Interviewer: What is the target, and where does the binder sit?

Designer: It is a bacterial serine acetyltransferase, an enzyme of cysteine biosynthesis. A 67-residue helical minibinder lies against a patch of its loops. All structures and binding effects here are computed predictions rather than measurements.

Interviewer: The target sequence is: MSDPPETSAATRWRQDLARCGPRALLREQSLWAIAVLRFGEWGQERGSPLARTLSRRVYWSAFRVMETVTGIGIPLGVRVGGGLRIHHFGGIFVAEGSVLGAGCTLRHGVTIGGRHEDGPCPVLGDRVELGAYAQVLGGVHVGCGAKIGALSVVLTDVPAGATAVGNPARLLSSPDRAPTGDAASARG

The starting binder, our first running best, is: SRAERFARVEAELRPEIERLAAEVGLSPEEHLARARERIAGDNIRSAQRYYGLLRYALNKIYEELRQ

Computed backbone of the complex, before any changes:
């Protein structure tokens, strides 16, 4: 399988900014945390080993400060598609090894990570929305366009377009499930 | 041990990778061989990142083909 061209960090950053109003950098601390992530990604794109090393050093310092002041920990080892939107801040942690697709929305208090030390991490498709204090744990896949309710704990896969709520999270019987895959039987 | 941890992660994810690769008409062996190569010379975080990216790509293709 040949990979399509990946977007640059600069392109992803522009997509992040496009999710927000024109003065978001002044008003939304979450965008500051995202800027640090995108700087780290940009640094990895440098051709010079010296530039990559120096930018990585600056990145880790900035990350520690930003994680402490905003409570948003999305380290460089997480693959994050462009257009990430984070509402509020605080209590947000994403484990290295996790994947967030393009256009995802997170709210405060969200955890995305493994269930065990060194266990597999979640993969979120594009346009996934996580409500406040949603927890996505383990090697699960959350399909494109899925919505996770506030305070929900996702421990099993969520089909594209589905809504999951509860602890443990369960699929809602809803006609808003994506027809992609057509096999998403709505009714138990 | 580290090797046992890697084996557990791969065992948990292999059925999903094999199923998705079959659904999209791709061979999973090349991708799994690349993952093992990274594990042999690297830490578990590198392997998890590679497996995560592979799963994301395969699921995205699968979902797009079913639209």
């Amino acid at each position: 399988m040949s990979d399509p061209p990946e977007t640059s960090a600069a392109t992803r950053w522009r997509q992040d900014l496009a999710r927000c109003g024109p003065r978001a950098l002044l008003r939304e601390q979450s965008l500051w945390a995202i800027a640090v992530l995108r700087f780290g990604e940009w640094g990895q794109e440098r051709g010079s080993p010296l530039a990559r090393t120096l930018s990585r050093r600056v990145y880790w310092s900035a990350f520690r400060v930003m994680e402490t002041v905003t409570g948003i920990g999305i380290p460089l080892g997480v693959r994050v598609g462009g257009g990430l939107r984070i509402h509020h801040f605080g209590g947000i942690f994403v484990a290295e090894g996790s994947v967030l697709g393009a256009g995802c929305t997170l709210r405060h208090g969200v955890t995305i990570g493994g269930r065990h030390e060194d266990g597999p991490c979640p993969v979120l498709g594009d346009r996934v929305e996580l409500g406040a204090y949603a927890q996505v744990l383990g090697g699960v896949h959350v399909g494109c366009g899925a919505k996770i309710g506030a305070l929900s704990v996702v421990l099993t896969d969520v089909p594209a377009g589905a809504t999951a709520v509860g602890n443990p999270a369960r699929l809602l019987s809803s006609p808003d499930r994506a027809p992609t895959g057509d096999a998403a039987s709505a009714r138990g | 041990s580290r090797a046992e941890r890697f084996a557990r992660v791969e065992a948990e994810l292999r059925p999903e990778i094999e199923r998705l690769a079959a659904e999209v008409g791709l061979s999973p062996e090349e991708h799994l061989a690349r993952a093992r190569e990274r594990i042999a010379g690297d830490n578990i975080r590198s392997a998890q990142r590679y497996y995560g990216l592979l799963r994301y790509a395969l699921n995205k293709i699968y979902e797009e083909l079913r639209q």

Does the binder swap E63N make it stick better?

Designer: No, predicted binding is far worse. Glu63, on the binder's third helix, rests against target Cys144 and Ala160. The mutant has no reliable bound position, suggesting that glutamate's reach or charge matters.

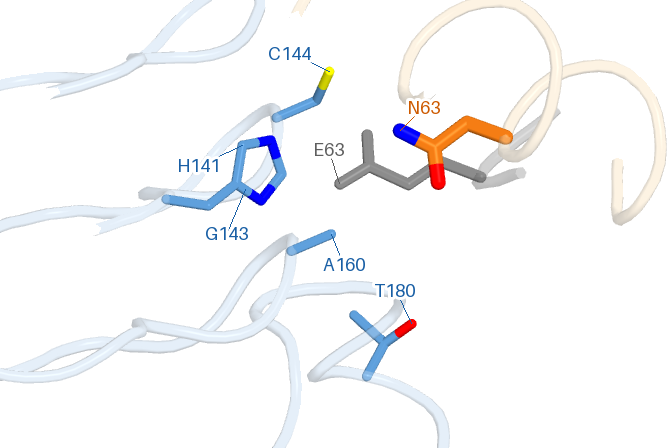
E63N near target Cys144 and Ala160, with the old side chain gray, the new one orange and target residues blue. In every panel, a dashed line is a polar contact in that particular model; the description keeps to bonds found in a majority of the models.

Interviewer: Should Q48Y/R55V go into affinity maturation?

Designer: No, it is predicted to undermine binding severely. On helix 3, Gln48 hydrogen-bonds to the target backbone at Asp118 and Gly119, and Arg55 at Cys121, Gly139 and Val140. The mutant finds no convincing placement, perhaps for want of those bonds, though either swap could be responsible.

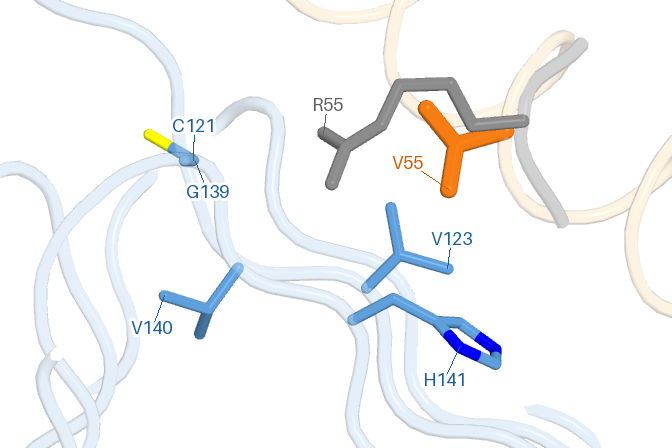
R55V beside target Cys121, Val123, Gly139 and Val140.

Interviewer: Is K60T a poorer binder than the running best?

Designer: Yes, a far poorer one, as modelled. Lys60 on helix 3 forms a salt bridge with target Asp126. Short, neutral threonine cannot replace it, which may be why the docking becomes uncertain.

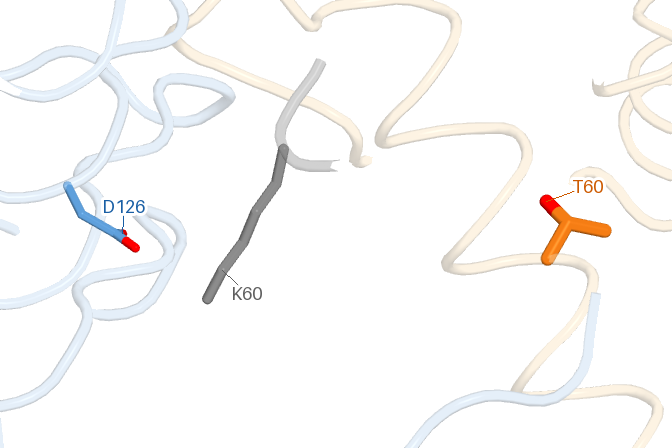
K60T beside target Asp126.

Interviewer: Might H31W/R55F bind more poorly?

Designer: Yes, much poorer binding is expected. His31 on helix 2 touches target Met1, while binder Arg55 donates hydrogen bonds that phenylalanine cannot. No dependable pose emerges. Both mutants lacking Arg55 fare badly, but neither isolates it.

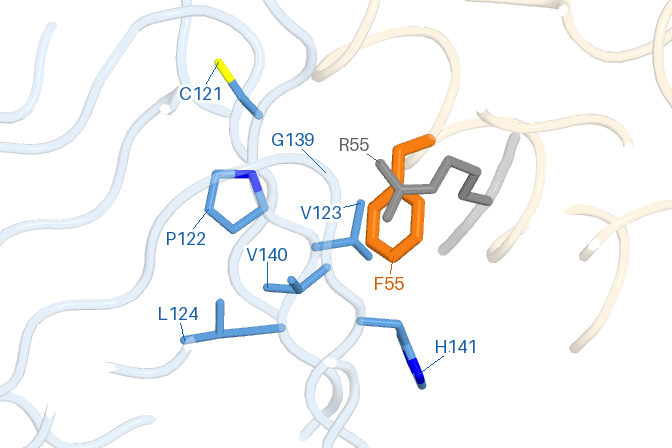
R55F among target Cys121, Val123, Gly139 and Val140.

Interviewer: Does binding get worse or better with H31W/D42E?

Designer: Far better, by prediction, so this becomes the running best. In the binder's loop, Asp42 has no lasting partner, whereas Glu42, one carbon longer, forms a salt bridge with target Arg79. Trp31 gives up the contact with target Met1.

The binder also shifts: its Tyr51 gains contacts with target Pro120 and Gly139, while helix 1 loses contacts with target Asp118 and Pro120. The new bridge is a plausible cause, but the swaps arrive together.

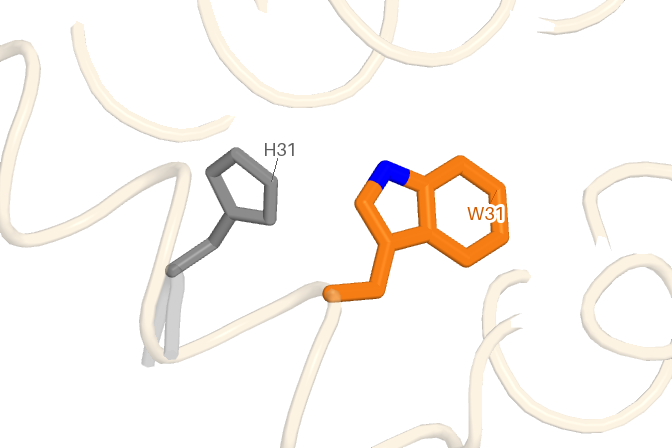
H31W, with no target residue close enough to be drawn.

Interviewer: Does adding N43L/Y62F tighten binding?

Designer: No, computed binding gets worse. Neither loop position 43 nor helix 3 position 62 steadily touches the target before or after, so the contacts don't explain it.

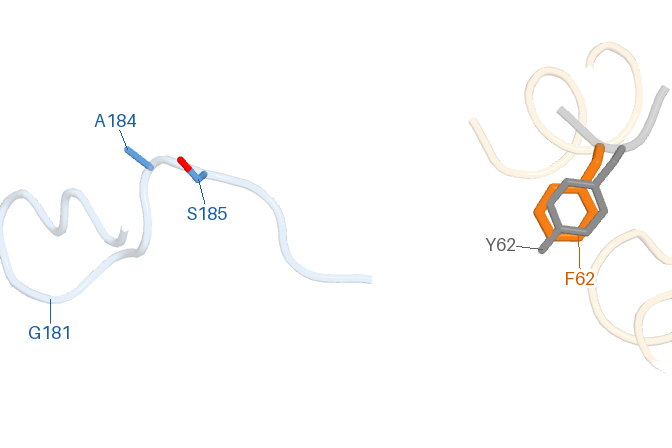
Y62F with target Gly181, Ala184 and Ser185.

Interviewer: Is R49L/L53F worth carrying forward?

Designer: No, it is expected to weaken binding greatly. On helix 3, Arg49 hydrogen-bonds to the backbone of target Gly77, and Leu53 leans on target Arg79. The mutant sits differently, with Leu49 against target Gly125 and Asp126, and Phe53 against target Val123, Gly125 and His141. Lost polarity or added bulk may disfavor the earlier arrangement.

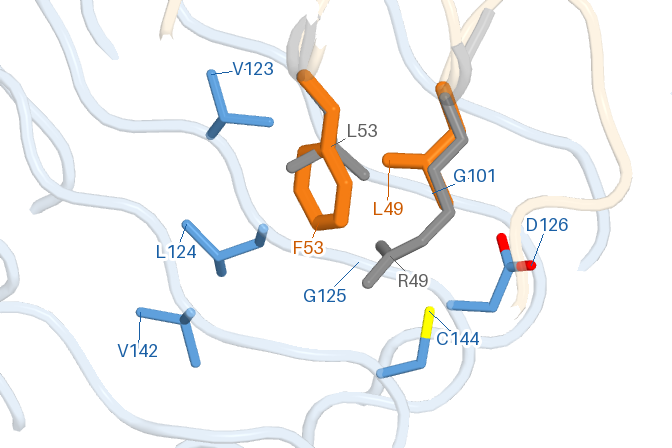
R49L/L53F with target Val123, Gly125 and Asp126.

Interviewer: Is Q48N/R49Q weaker than the running best?

Designer: Yes, it is predicted to be weaker. Binder Gln48 and Arg49 bond to the target backbone at Gly119 and Gly77. In a different pose, Asn48 and Gln49 bond to target Arg79 and Asp126 instead. The shorter side chains find partners, but apparently these don't compensate.

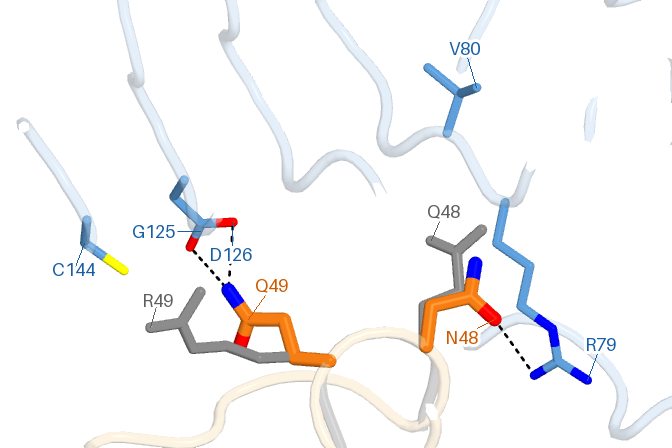
Q48N/R49Q with target Arg79 and Asp126.

Interviewer: Would you expect Y56E/R66D to lose affinity?

Designer: Yes, a large loss is expected. Tyr56 on helix 3 covers target Val99, Gly101 and Val123 and hydrogen-bonds to target Asp3 and Asp126, while binder Arg66 has no steady partner. The mutant cannot be placed with confidence. Trading the ring for a negative charge near two aspartates is the likelier cause.

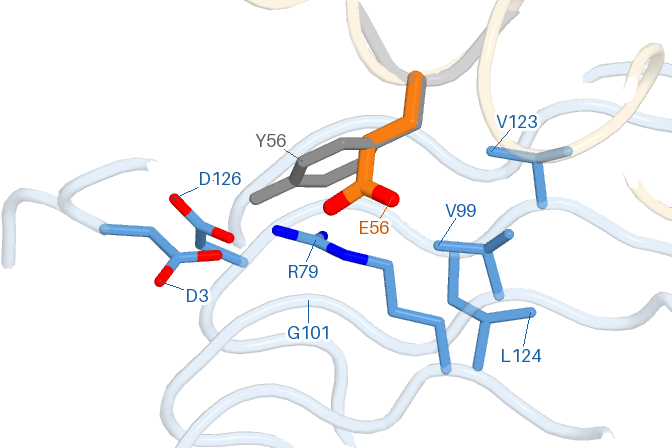
Y56E among target Asp3, Val99, Val123 and Asp126.

Interviewer: Which way does binding move with Q48Y/Y51F?

Designer: Sharply down, in the prediction. Binder Tyr48 still finds target backbone, at Asp118, but Phe51 loses tyrosine's hold on target Pro120 and Gly139, and binder Arg55 slips off target Val123. The missing hydroxyl, which bonds to the Gly139 backbone, may help seat helix 3, though bulk at 48 could also hurt.

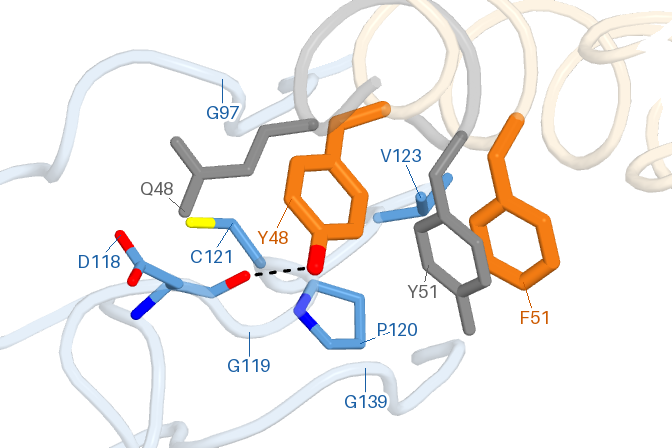
Q48Y/Y51F near target Asp118, Pro120 and Gly139.

Interviewer: Does E42D/K60R improve the grip?

Designer: No, modelled binding is worse. Binder Arg60 forms salt bridges with both target Asp3 and Asp126, but binder Asp42 only grazes target Arg79. Shortening the acid seems to cost more than any gain from arginine.

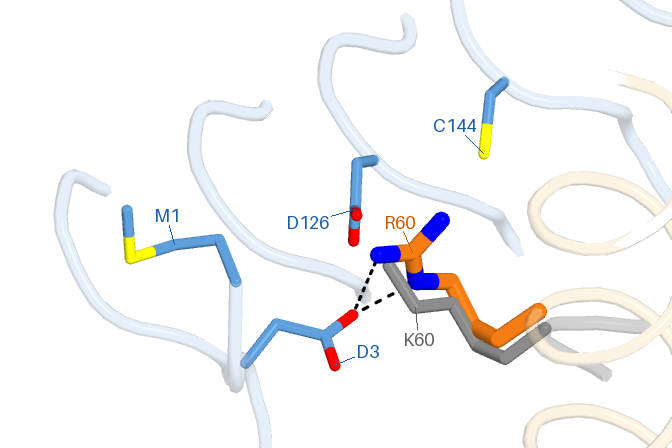
K60R beside target Asp3 and Asp126.

Interviewer: Does E23K/N59T belong in a maturation round?

Designer: No, predicted binding falls steeply. Position 23 on helix 1 makes no steady contact either way. On helix 3, Thr59 keeps asparagine's contact with target His141 and adds a hydrogen bond, yet binder Tyr51 loses its packing against target Gly139. Threonine's branching may suit the helix poorly, but the contacts hardly explain so large a drop.

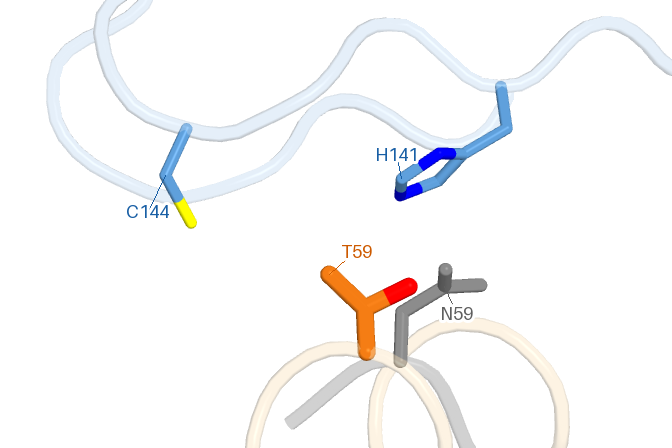
N59T beside target His141 and Cys144.

Interviewer: Is E63V a poorer binder?

Designer: Yes, far poorer by computation. Binder Val63 loses glutamate's contact with target Cys144, and binder Tyr51 again stops packing against target Gly139. Both asparagine and valine fall short here, which points to length or charge.

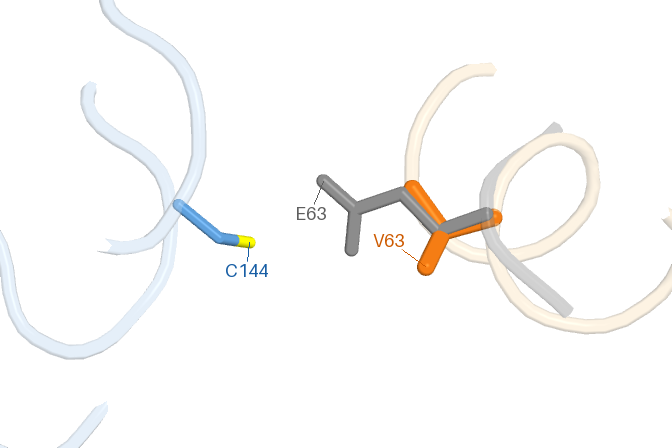
E63V beside target Cys144.

Interviewer: Might E23D/R66T weaken binding?

Designer: No, similar binding is expected, and the running best stays. Neither binder position holds the target before or after, which probably explains the tolerance.

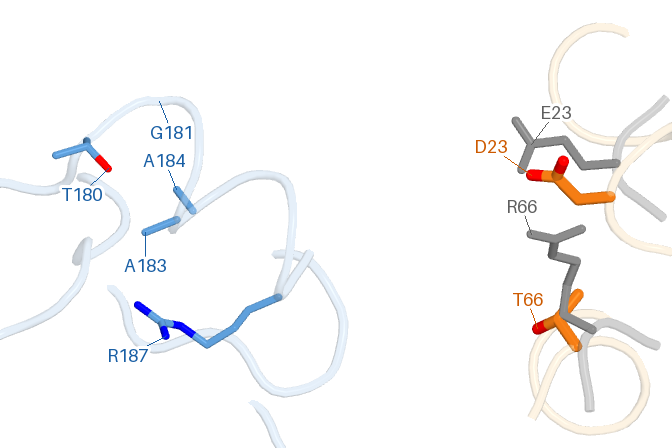
E23D/R66T with target Thr180, Ala184 and Arg187.

Interviewer: Is binding worse or better with E42F/Y56N?

Designer: Far worse, the predictions say. Binder Phe42 cannot form the salt bridge to target Arg79, and binder Asn56 lacks a ring to cover target Val99 and Val123. Either loss might explain why no clear binding mode remains.

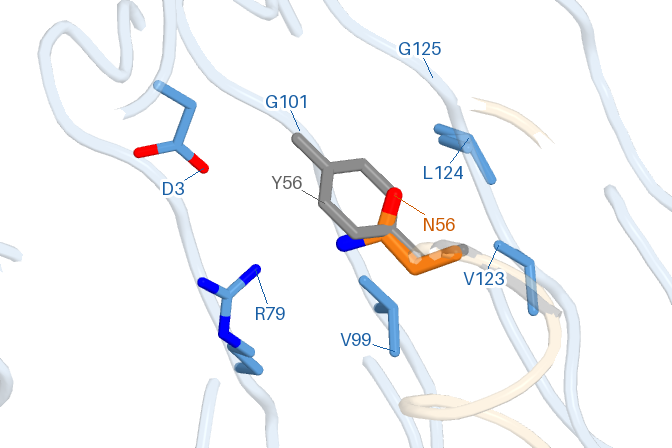
Y56N among target Arg79, Val99, Gly101 and Val123.

Interviewer: Does L53V/N59Y make the binder stick better?

Designer: Yes, predicted binding improves, making this the running best. Both helix 3 positions keep their partners, Val53 against target Arg79 and Tyr59 against target His141. Binder Gln48 moves its backbone bond from target Gly119 to Glu96, binder Arg49 leaves target Gly77 to lie against Arg79, and binder Tyr56 adds target Gly125. Binder Tyr51 loses its bond to target Gly139.

A ring may offer the histidine a broader surface, and the smaller valine may let its neighbors settle, but neither swap can be credited alone.

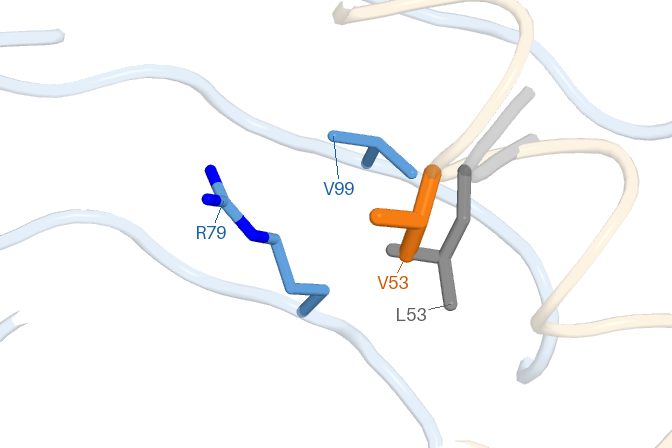
L53V beside target Arg79 and Val99.

Interviewer: Should W31H be taken forward?

Designer: Yes, it boosts computed binding and gives a new running best. Neither side chain steadily touches the target from helix 2 here, so contacts offer no reason. It does suggest that D42E drives the earlier H31W/D42E gain.

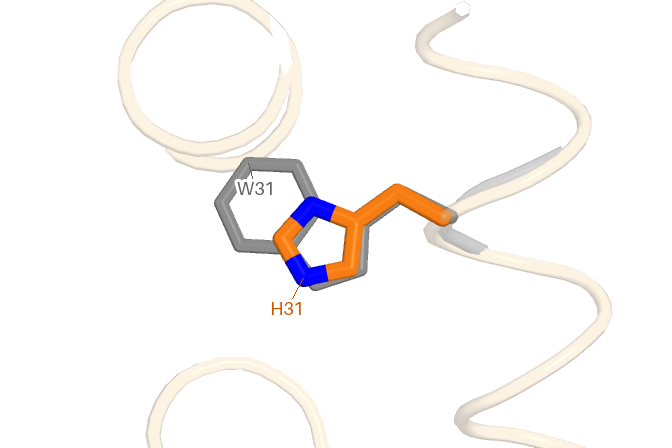
W31H, with no target residue near enough to be drawn.

Interviewer: Is R45Q/R49Q poorer than the running best?

Designer: Yes, it is predicted to be much poorer. Binder loop position 45 has no steady partner either way, but binder Gln49 loses arginine's packing against target Arg79 and merely brushes Gly77. The binder shifts, its Gln48 losing target Glu96 and its Glu63 losing target Ala160. Arg49 may steady the pose, although it never changes alone.

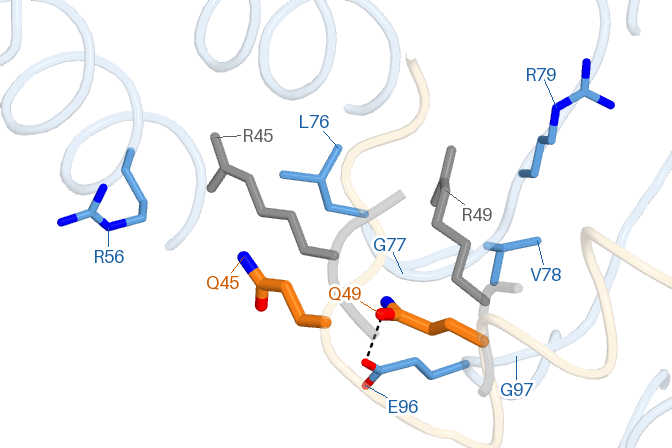
R45Q/R49Q near target Gly77, Arg79 and Glu96.

Interviewer: Which design is best overall?

Designer: The one carrying D42E/L53V/N59Y, with His31 restored, which is predicted to bind far better than the start. Its sequence is: SRAERFARVEAELRPEIERLAAEVGLSPEEHLARARERIAGENIRSAQRYYGVLRYALYKIYEELRQ

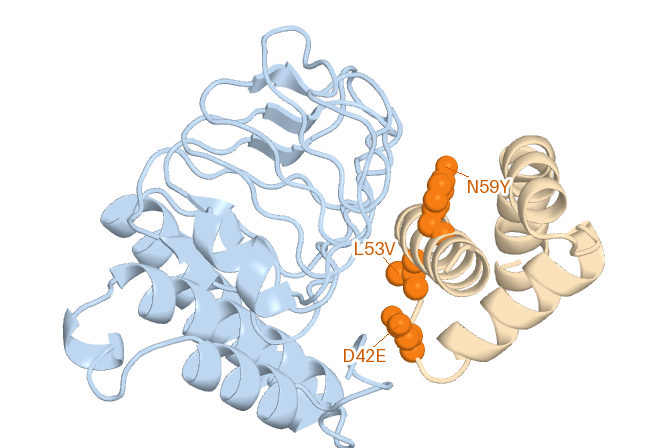
The final complex, with the target pale blue, the binder pale orange and the D42E/L53V/N59Y side chains as orange spheres.

Interviewer: What does this target want from a binder?

Designer: The predictions favor an interface carried by helix 3 and the preceding loop. Long charged side chains suit it: binder Glu42 for target Arg79, Lys60 for target Asp126, and Glu63 for target Cys144 and Ala160. So do tyrosines: binder Tyr51 on target Pro120, Tyr56 across target Val99, Gly101 and Val123, and Tyr59 on target His141. Binder Gln48 and Arg55 supply hydrogen bonds to the target backbone, while Arg49 and a compact Val53 rest against target Arg79.

The predictions disfavor short neutral residues at binder positions 60 and 63, and prefer histidine to tryptophan at 31. Less certainly, since the evidence comes from paired swaps, they argue against shortening binder Glu42 or replacing Gln48, Arg49, Tyr51, Arg55 or Tyr56.